# Shaping a minibinder against UPF0146 protein mru_1801

Our target is the UPF0146 protein mru_1801 from Methanobrevibacter, or possibly one domain of it.

Here is the target sequence: MWDDLEEYIENLSNDYSSKNNRKTKIVEIGVGKFQTISDHLRENENIELIMTDIDPANENVVKDDVFNPNMDIYKGADIIFSIRPPGEIQEAIMKIRDEIDCTLIIKPLFNEDLNIKAKGMKLKNYNRASFYIYQKE

And here is the 94-residue minibinder we start from: NKGEKMKIISDAGSEAEVTEQEAKNIIKIMENVGKFFLAQAKKYNGDIFLKEMKKKVKKEVQEKLPHNSEGQVFMYDVLEHVIMSYIYERKKQQ

Here is the predicted structure of the unmutated complex.
């Protein structure tokens, strides 16, 4: 399922890069220790990627608190995504998405539904991956 | 050796550090969910299968692993992958 989520994000990113004739900027919020998807996406020449967390696990992760975000991190992002975000931070992530006006992808834990009242968040099943997406027009 | 931790990794790349007791409980979760999976698969209906499997997984994982532990997150990820892969393959064969 993680390979399918990665493939979906990469396909979307390549599409944006082609349409916009520039690198697609992606920010992953709350990466924790699970950085495999962003590490693979970073290898794509059409992608500029930033990983954030309030408590970075290593030097590749930018420290940021979504309740008091440094918006320079997110400025110009085409895609923001978050894997297993705690319910209490999901509204803060949506506020960042609304300010930047970008695509948002949230992959909640299997036993959880999306905590935010989705204003256009749609459930997407891509192969074995199941996640929510708010796609910029 | 209840305080010692071991690292477990799924084929999909999820990982967790778990105690020996948590590893034993993970085996029990796998056994109980596996039996339930086979029973539900015999009467397969896509929407019902997913709903019943989510309910069983939630019950087993919450009962046997510490709340918000790495082991709990790992088991939700692993079992989601198995369940969604099965649903995906069933759709392809139709």
């Amino acid at each position: 399922m993680w390979d399918d989520l990665e493939e979906y994000i990469e396909n979307l990113s390549n599409d944006y890069s082609s349409k916009n004739n520039r690198k697609t900027k992606i920010v992953e919020i709350g990466v924790g220790k699970f950085q495999t998807i962003s590490d693979h996406l970073r290898e794509n020449e059409n992608i500029e990627l930033i990983m954030t967390d309030i408590d970075p696990a290593n030097e590749n992760v930018v420290k940021d608190d979504v309740f008091n975000p440094n918006m320079d991190i997110y400025k110009g992002a085409d895609i923001i995504f978050s894997i297993r975000p705690p319910g209490e931070i999901q509204e803060a992530i949506m506020k960042i998405r609304d300010e930047i006006d970008c695509t948002l992808i949230i992959k909640p834990l299997f036993n959880e539904d999306l905590n935010i009242k989705a204003k256009g968040m749609k459930l997407k099943n891509y192969n074995r991956a199941s996640f929510y997406i708010y796609q910029k027009e | 050796n209840k305080g010692e931790k071991m690292k477990i990794i799924s084929d999909a790349g999820s990982e967790a550090e778990v105690t020996e007791q948590e590893a034993k409980n993970i085996i029990k979760i796998m056994e109980n969910v596996g039996k339930f999976f086979l029973a539900q698969a015999k009467k397969y209906n896509g929407d019902i299968f997913l709903k019943e499997m989510k309910k069983k997984v939630k019950k087993e994982v919450q009962e046997k692993l510490p709340h918000n532990s790495e082991g709990q997150v790992f088991m939700y990820d692993v079992l989601e992958h198995v369940i969604m892969s099965y649903i995906y393959e069933r759709k392809k064969q139709q």

The site is mostly loops. On the target it takes in the N-terminal M1 and W2, then K33, F34 and R84, the stretch from K107 to D113, and N127, R128 and S130. The binder meets it mainly with helix 3, joined by helix 2 and strand 2.

Every structure and outcome you will see is a model's prediction, and none has been tested by experiment. We compare each variant with the template, meaning the best design up to that point.

## Along helix 3

As a variant of the starting template, Y76E is predicted to be an equally effective binder. On helix 3, the binder's Y76 lies against the target's L109 and N111. Glutamate still touches L109 and forms a hydrogen bond to the backbone of N111, while the binder's K54 gains one to the backbone of F110. Perhaps these polar contacts make up for the missing ring. We keep the tyrosine.

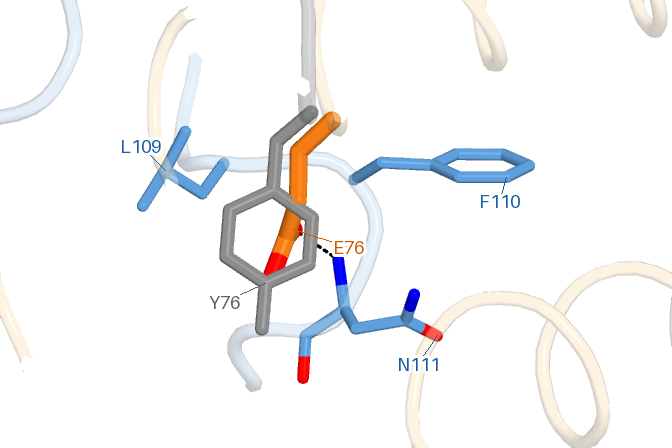
Y76E beside target L109, F110 and N111, with the old side chain in gray, the new one in orange and the target's residues in blue. Throughout, dashed lines are the polar contacts of just the one model drawn; the description keeps to bonds found in a majority of the models.

Bearing the M84Q substitution, the binder is predicted to bind more strongly. Further along helix 3, methionine rests against the target's R128, whereas glutamine only brushes R128 and S130. So the contacts themselves don't explain the gain, though a polar amide may suit these polar neighbours better than a greasy side chain does. M84Q enters the template.

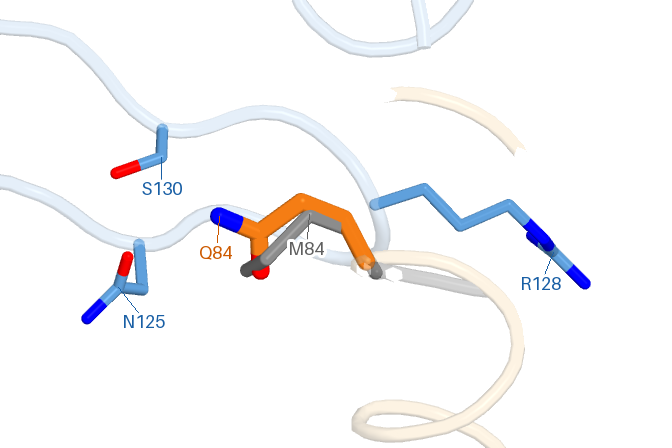
M84Q with target N125, R128 and S130.

With E70Q and V73P, the binder's predicted hold on the target loosens greatly. In the template, E70 forms a salt bridge with the target's K33, and V73 leans on the target's R84. The variant cannot be placed on the target with confidence, so we have no new contacts to read. Glutamine removes a charge and proline tends to disrupt a helix. Either could be responsible, and we keep neither.

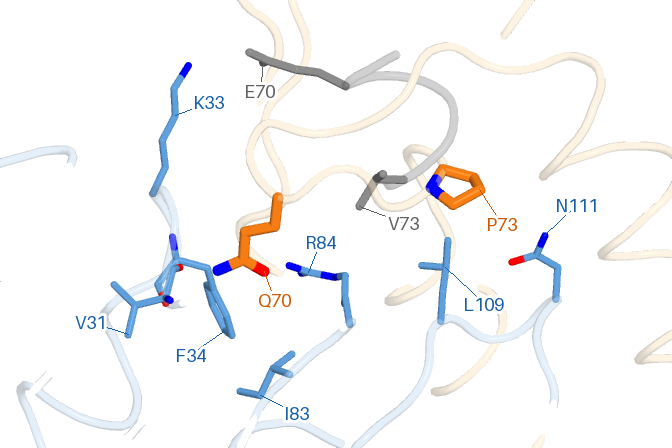
E70Q and V73P laid onto the template's pose, near target K33, F34, R84 and L109.

Now we examine binding for the variant combining E70G, V73I, D77G and Y88M, and the predicted result is a large loss. Again, no reliable binding arrangement emerges. The glycines remove the acids that pair with the target's K33 and R84, and probably weaken helix 3. Meanwhile, isoleucine adds bulk beside R84, and methionine replaces the ring lying against the target's N127 and R128. We cannot divide the blame, and the template stands.

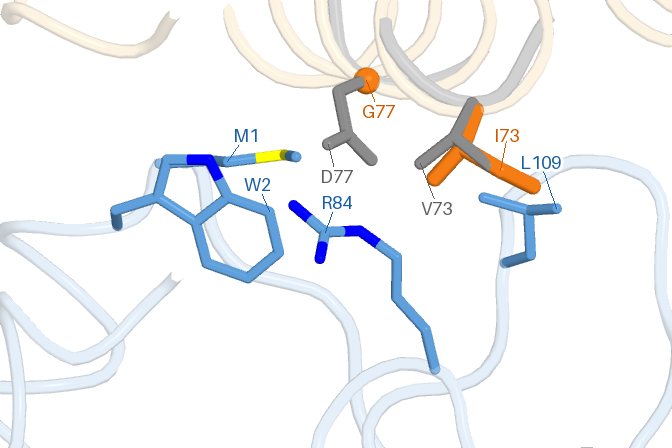
V73I and D77G laid onto the template's pose, with target M1, W2, R84 and L109.

## Helix 2, strand 2 and their neighbours

Introduced into the binder, Q62K gives a predicted affinity that is conserved. This glutamine on helix 2 just grazes the target's N111, and lysine finds no lasting partner. That contact seems to matter little, and we stay with Q62.

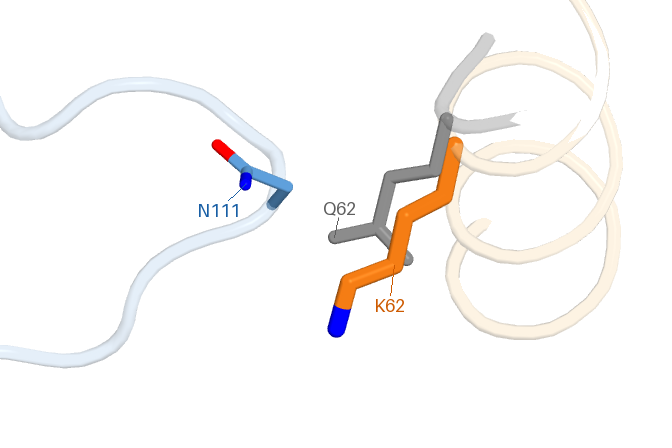
Q62K near target N111.

As a variant of the template, G13A with D77E is predicted to be a much weaker binder. On strand 2, G13 lightly touches the target's F34, and alanine does not keep that contact. On helix 3, the longer E77 preserves the salt bridge to the target's R84 and lies against both R84 and W2, but the binder's H81 stops resting on M1. An extra methyl or methylene group may disturb a close fit. We can't tell which substitution costs more, and both are dropped.

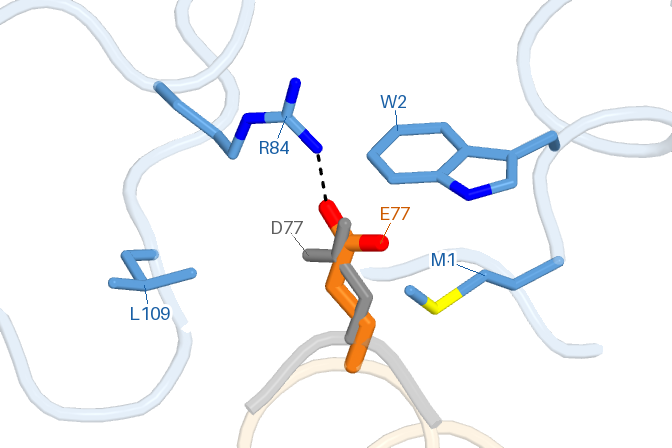
D77E among target M1, W2, R84 and L109.

Bearing K58R and I83K, the binder is predicted to bind far less strongly. On helix 2, K58 lies against the target's N111, which arginine hardly reaches. On helix 3, K83 still meets the target's F110, as isoleucine does. Elsewhere, the binder's Y76 gains contact with F110, but L50 loses it and S85 comes away from R128. My inference is that a charge is unwelcome in the hydrophobic cluster around F110, although lysine is not tested alone. The template stays.

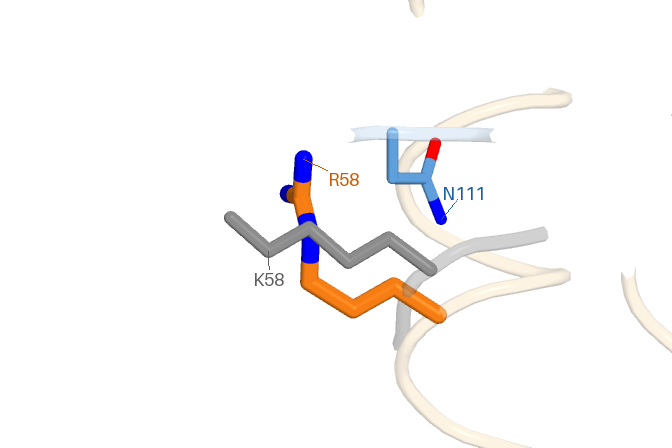
K58R beside target N111.

## Around the target's K107 and F110

With K58R and E80D, the predicted hold on the target loosens sharply. In the template, E80 on helix 3 touches the target's M1 and F110 and forms a salt bridge with K107. Aspartate keeps only F110. The binder shifts, and its E89 loses the salt bridge to the target's R128. This time R58 leaves N111 for L109 and F110 and pairs with the target's D113. Notice that a new salt bridge is no guarantee of a better design. We keep neither substitution.

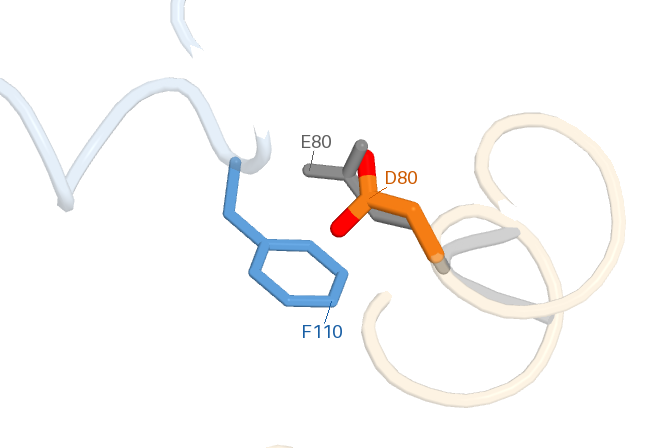
E80D beside target F110, with the old binder laid onto the new pose.

For the N45Q variant, the predicted result for binding is parity with the template. This position sits in a binder loop, and neither amide makes a persistent contact with the target, so the extra length apparently goes unnoticed. N45 remains.

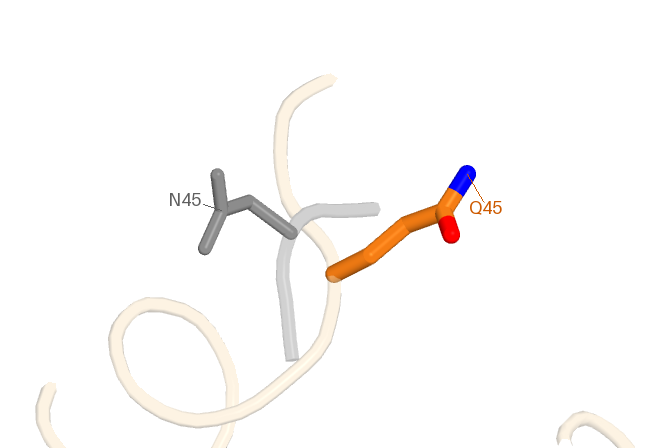
N45Q, with no target residue close enough to be drawn.

Introduced on its own, E80D gives a predicted affinity that is badly compromised. Here aspartate retains glutamate's partners on the target, M1, F110 and the salt bridge to K107. Yet the binder shifts again, with its L50 leaving F110 and its Y76 leaving N111. Aspartate is one methylene shorter, so the binder probably has to move to accommodate it. Charge alone is not enough, and this substitution could by itself account for the loss we saw when it came with K58R. We keep E80.

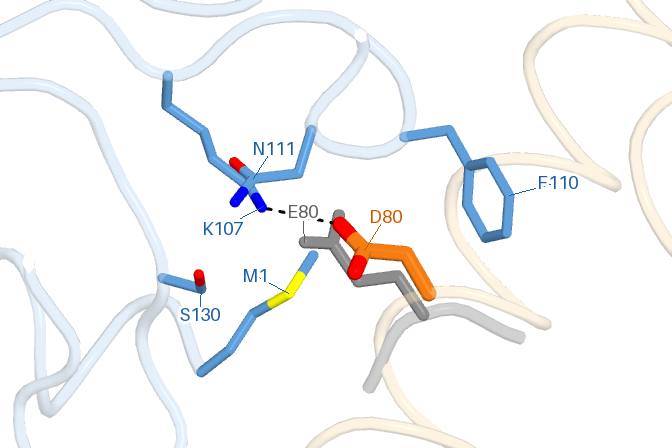
E80D among target M1, K107, F110, N111 and S130.

As a variant of the template, the combination of L50I, E70K, D77E and Y88F is predicted to be a weaker binder. I50 still contacts the target's F110, and F88 still contacts N127 and R128. E77 keeps the salt bridge to R84 and lies against M1, W2 and R84. The conspicuous change is at position 70, where attraction to the target's K33 gives way to two positive charges close together. That is a plausible cause, though it is not isolated. This loss is also milder than with G13A and D77E, which cautions us against blaming that earlier result on D77E alone. The template is unchanged.

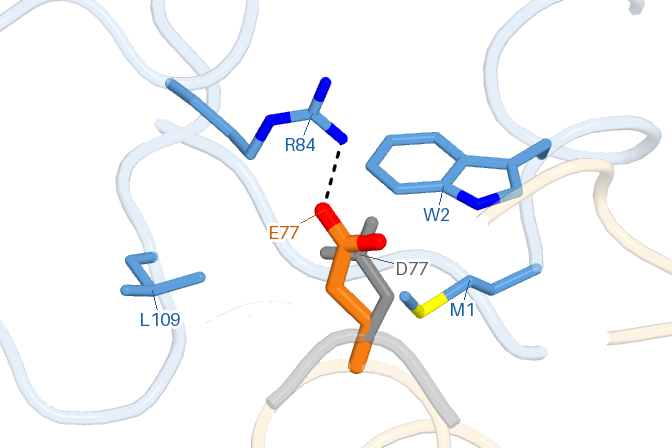
D77E in this combination, with target M1, W2, R84 and L109.

Bearing K64Y, L79H, V82I and I83V, the binder is predicted to bind the target more strongly. Position 64 on helix 2 and position 82 on helix 3 stay clear of the target both before and after. H79 makes a faint contact with the target's F110 that leucine lacks, and the smaller V83 stays against that ring. The fit around F110 may be better, or the binder's helices may sit together better, but these contacts don't settle it. All four enter the template together.

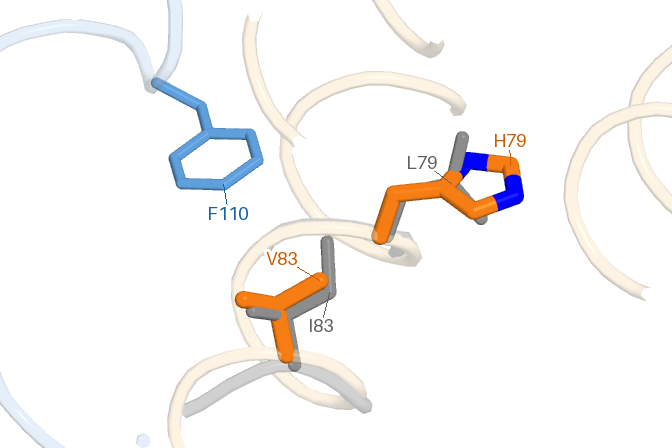
I83V and L79H beside target F110.

With E80L, the binder's predicted hold loosens drastically. Leucine could in principle offer a hydrophobic surface to the target's M1 and F110, but it cannot replace glutamate's salt bridge to K107, and the variant has no dependable placement on the target. Taken with E80D, this suggests that the position needs both charge and reach. Glutamate stays.

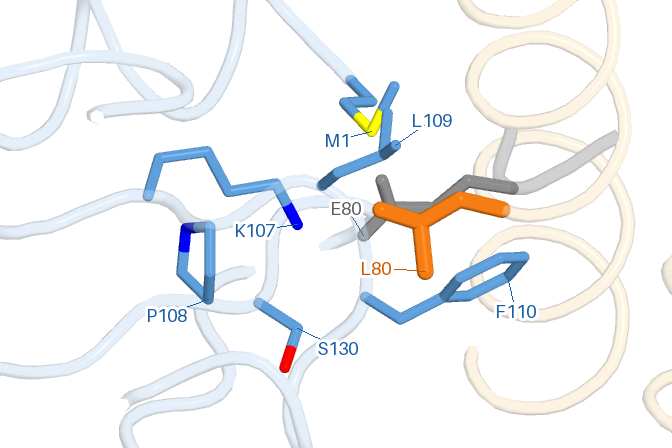
E80L among target M1, K107, P108, L109, F110 and S130.

## The target's N-terminus and the acids of helix 3

When we examine binding for the variant with A12E and L38E, the predicted result is a gain over the template. In a binder loop, A12 skims the target's M1 and W2, and glutamate skims only W2. Position 38, on helix 1, has no stable contact with the target as either residue. Added negative charge may suit a site with several lysines and arginines, but no new salt bridge appears, so that remains a guess. We carry both forward.

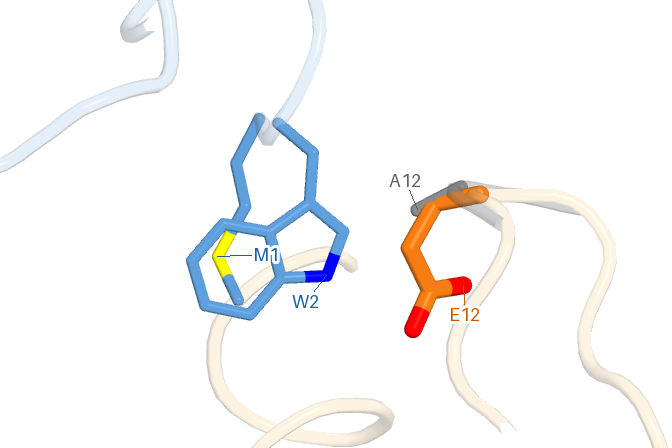
A12E near target M1 and W2.

Introduced together, E17N, E80I, V83I and E89R give a predicted affinity that is severely compromised. We get no trustworthy picture of the complex. In the template, E17 on strand 2 grazes the target's K33, E80 pairs with K107, and E89 pairs with R128. All these acids go, and R89 would bring a like charge toward R128. V83I merely restores the earlier residue beside F110. Losing E80 could be enough, judging from E80L, but the others may contribute. None is kept.

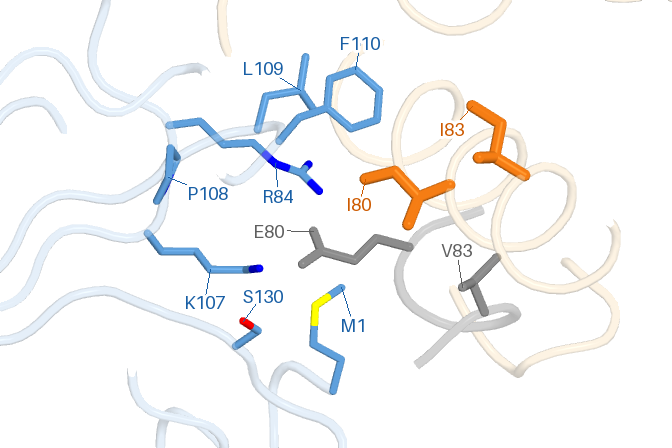
E80I and V83I with target M1, R84, K107, L109 and F110.

As a variant of the template, E12D with D77Y is predicted to be a weaker binder. D12 makes closer contact than glutamate, resting on the target's M1 and hydrogen bonding to the backbone of M1 and W2. Y77 keeps aspartate's contacts with M1 and W2 and adds L109, but gives up the salt bridge to R84. The binder's H81 also stops resting on M1. The new contacts seem not to repay what is lost, though we can't separate the two substitutions. We retain E12 and D77.

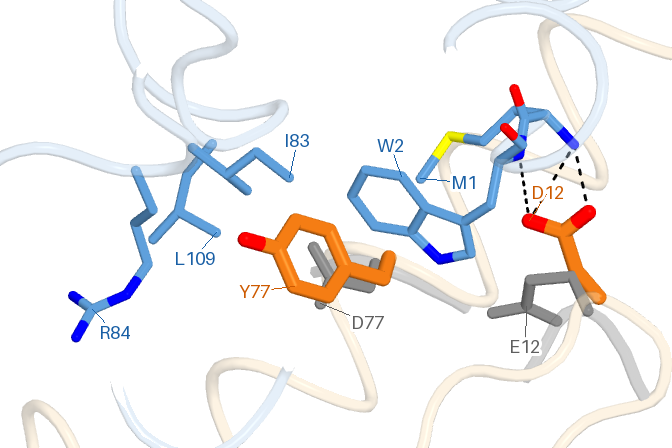
D77Y and E12D with target M1, W2, R84 and L109.

Bearing K54M, Y76F, E80A and Y88F, the binder is predicted to bind much less strongly. Its position on the target is too uncertain to show new contacts. In the template, K54 lies against the target's F110, Y88 lies against N127 and R128, and Y76 touches L109 and hydrogen bonds to N111. The variant strips polar groups from all of these, and alanine cannot form the salt bridge to K107. Given the other results at position 80, E80A is my leading suspect, though it is not isolated. The template stands.

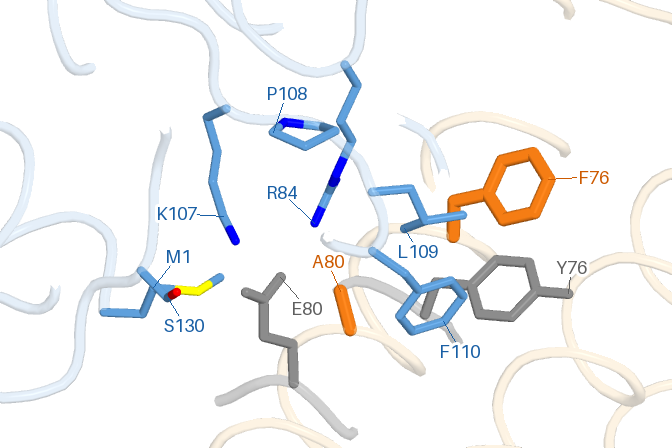
E80A and Y76F with target M1, R84, K107, L109 and F110.

## The interface as a whole

The best design carries A12E, L38E, K64Y, L79H, V82I, I83V and M84Q. It is predicted to bind far better than the starting design, and its interface is modelled with confidence.

Here is its sequence: NKGEKMKIISDEGSEAEVTEQEAKNIIKIMENVGKFFEAQAKKYNGDIFLKEMKKKVKKEVQEYLPHNSEGQVFMYDVHEHIVQSYIYERKKQQ

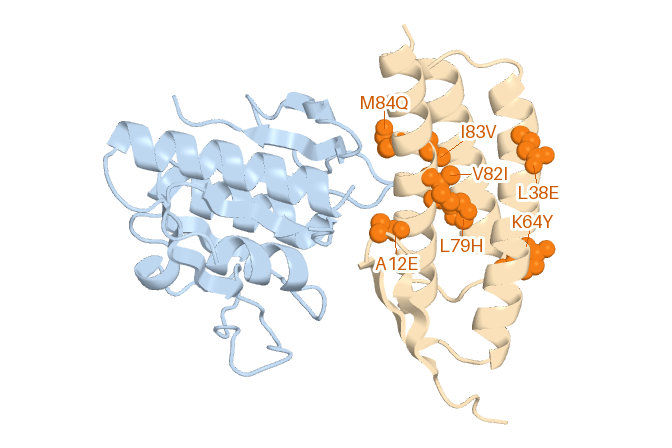
The final complex, with the target in pale blue, the binder in pale orange and the side chains that differ from the start as orange spheres.

So what does this target want? The predictions favor a helix that presents acids to the target's basic residues: the binder's E70 to K33, D77 to R84, E80 to K107 and E89 to R128. The evidence is clearest for glutamate at position 80, where both a shorter acid and a hydrophobic replacement bring large predicted losses. The other acids change only in combinations, so their case is less direct.

Around the target's F110, the predictions favor nonpolar contact from the binder's L50, V57, V83 and the stem of K54. Position 76, beside L109 and N111, accepts tyrosine or glutamate. Near the target's R128, glutamine is favored over methionine at position 84, alongside S85 and Y88. The binder's S14 and H81 supply hydrogen bonds to the target's N-terminal residues, and V73 lies against R84.

What the predictions argue against most firmly is shortening or neutralizing E80. More tentatively, they disfavor proline or glycine in helix 3, a positive charge facing K33 or R128, lysine at position 83, and trading the acid at position 77 for an aromatic ring.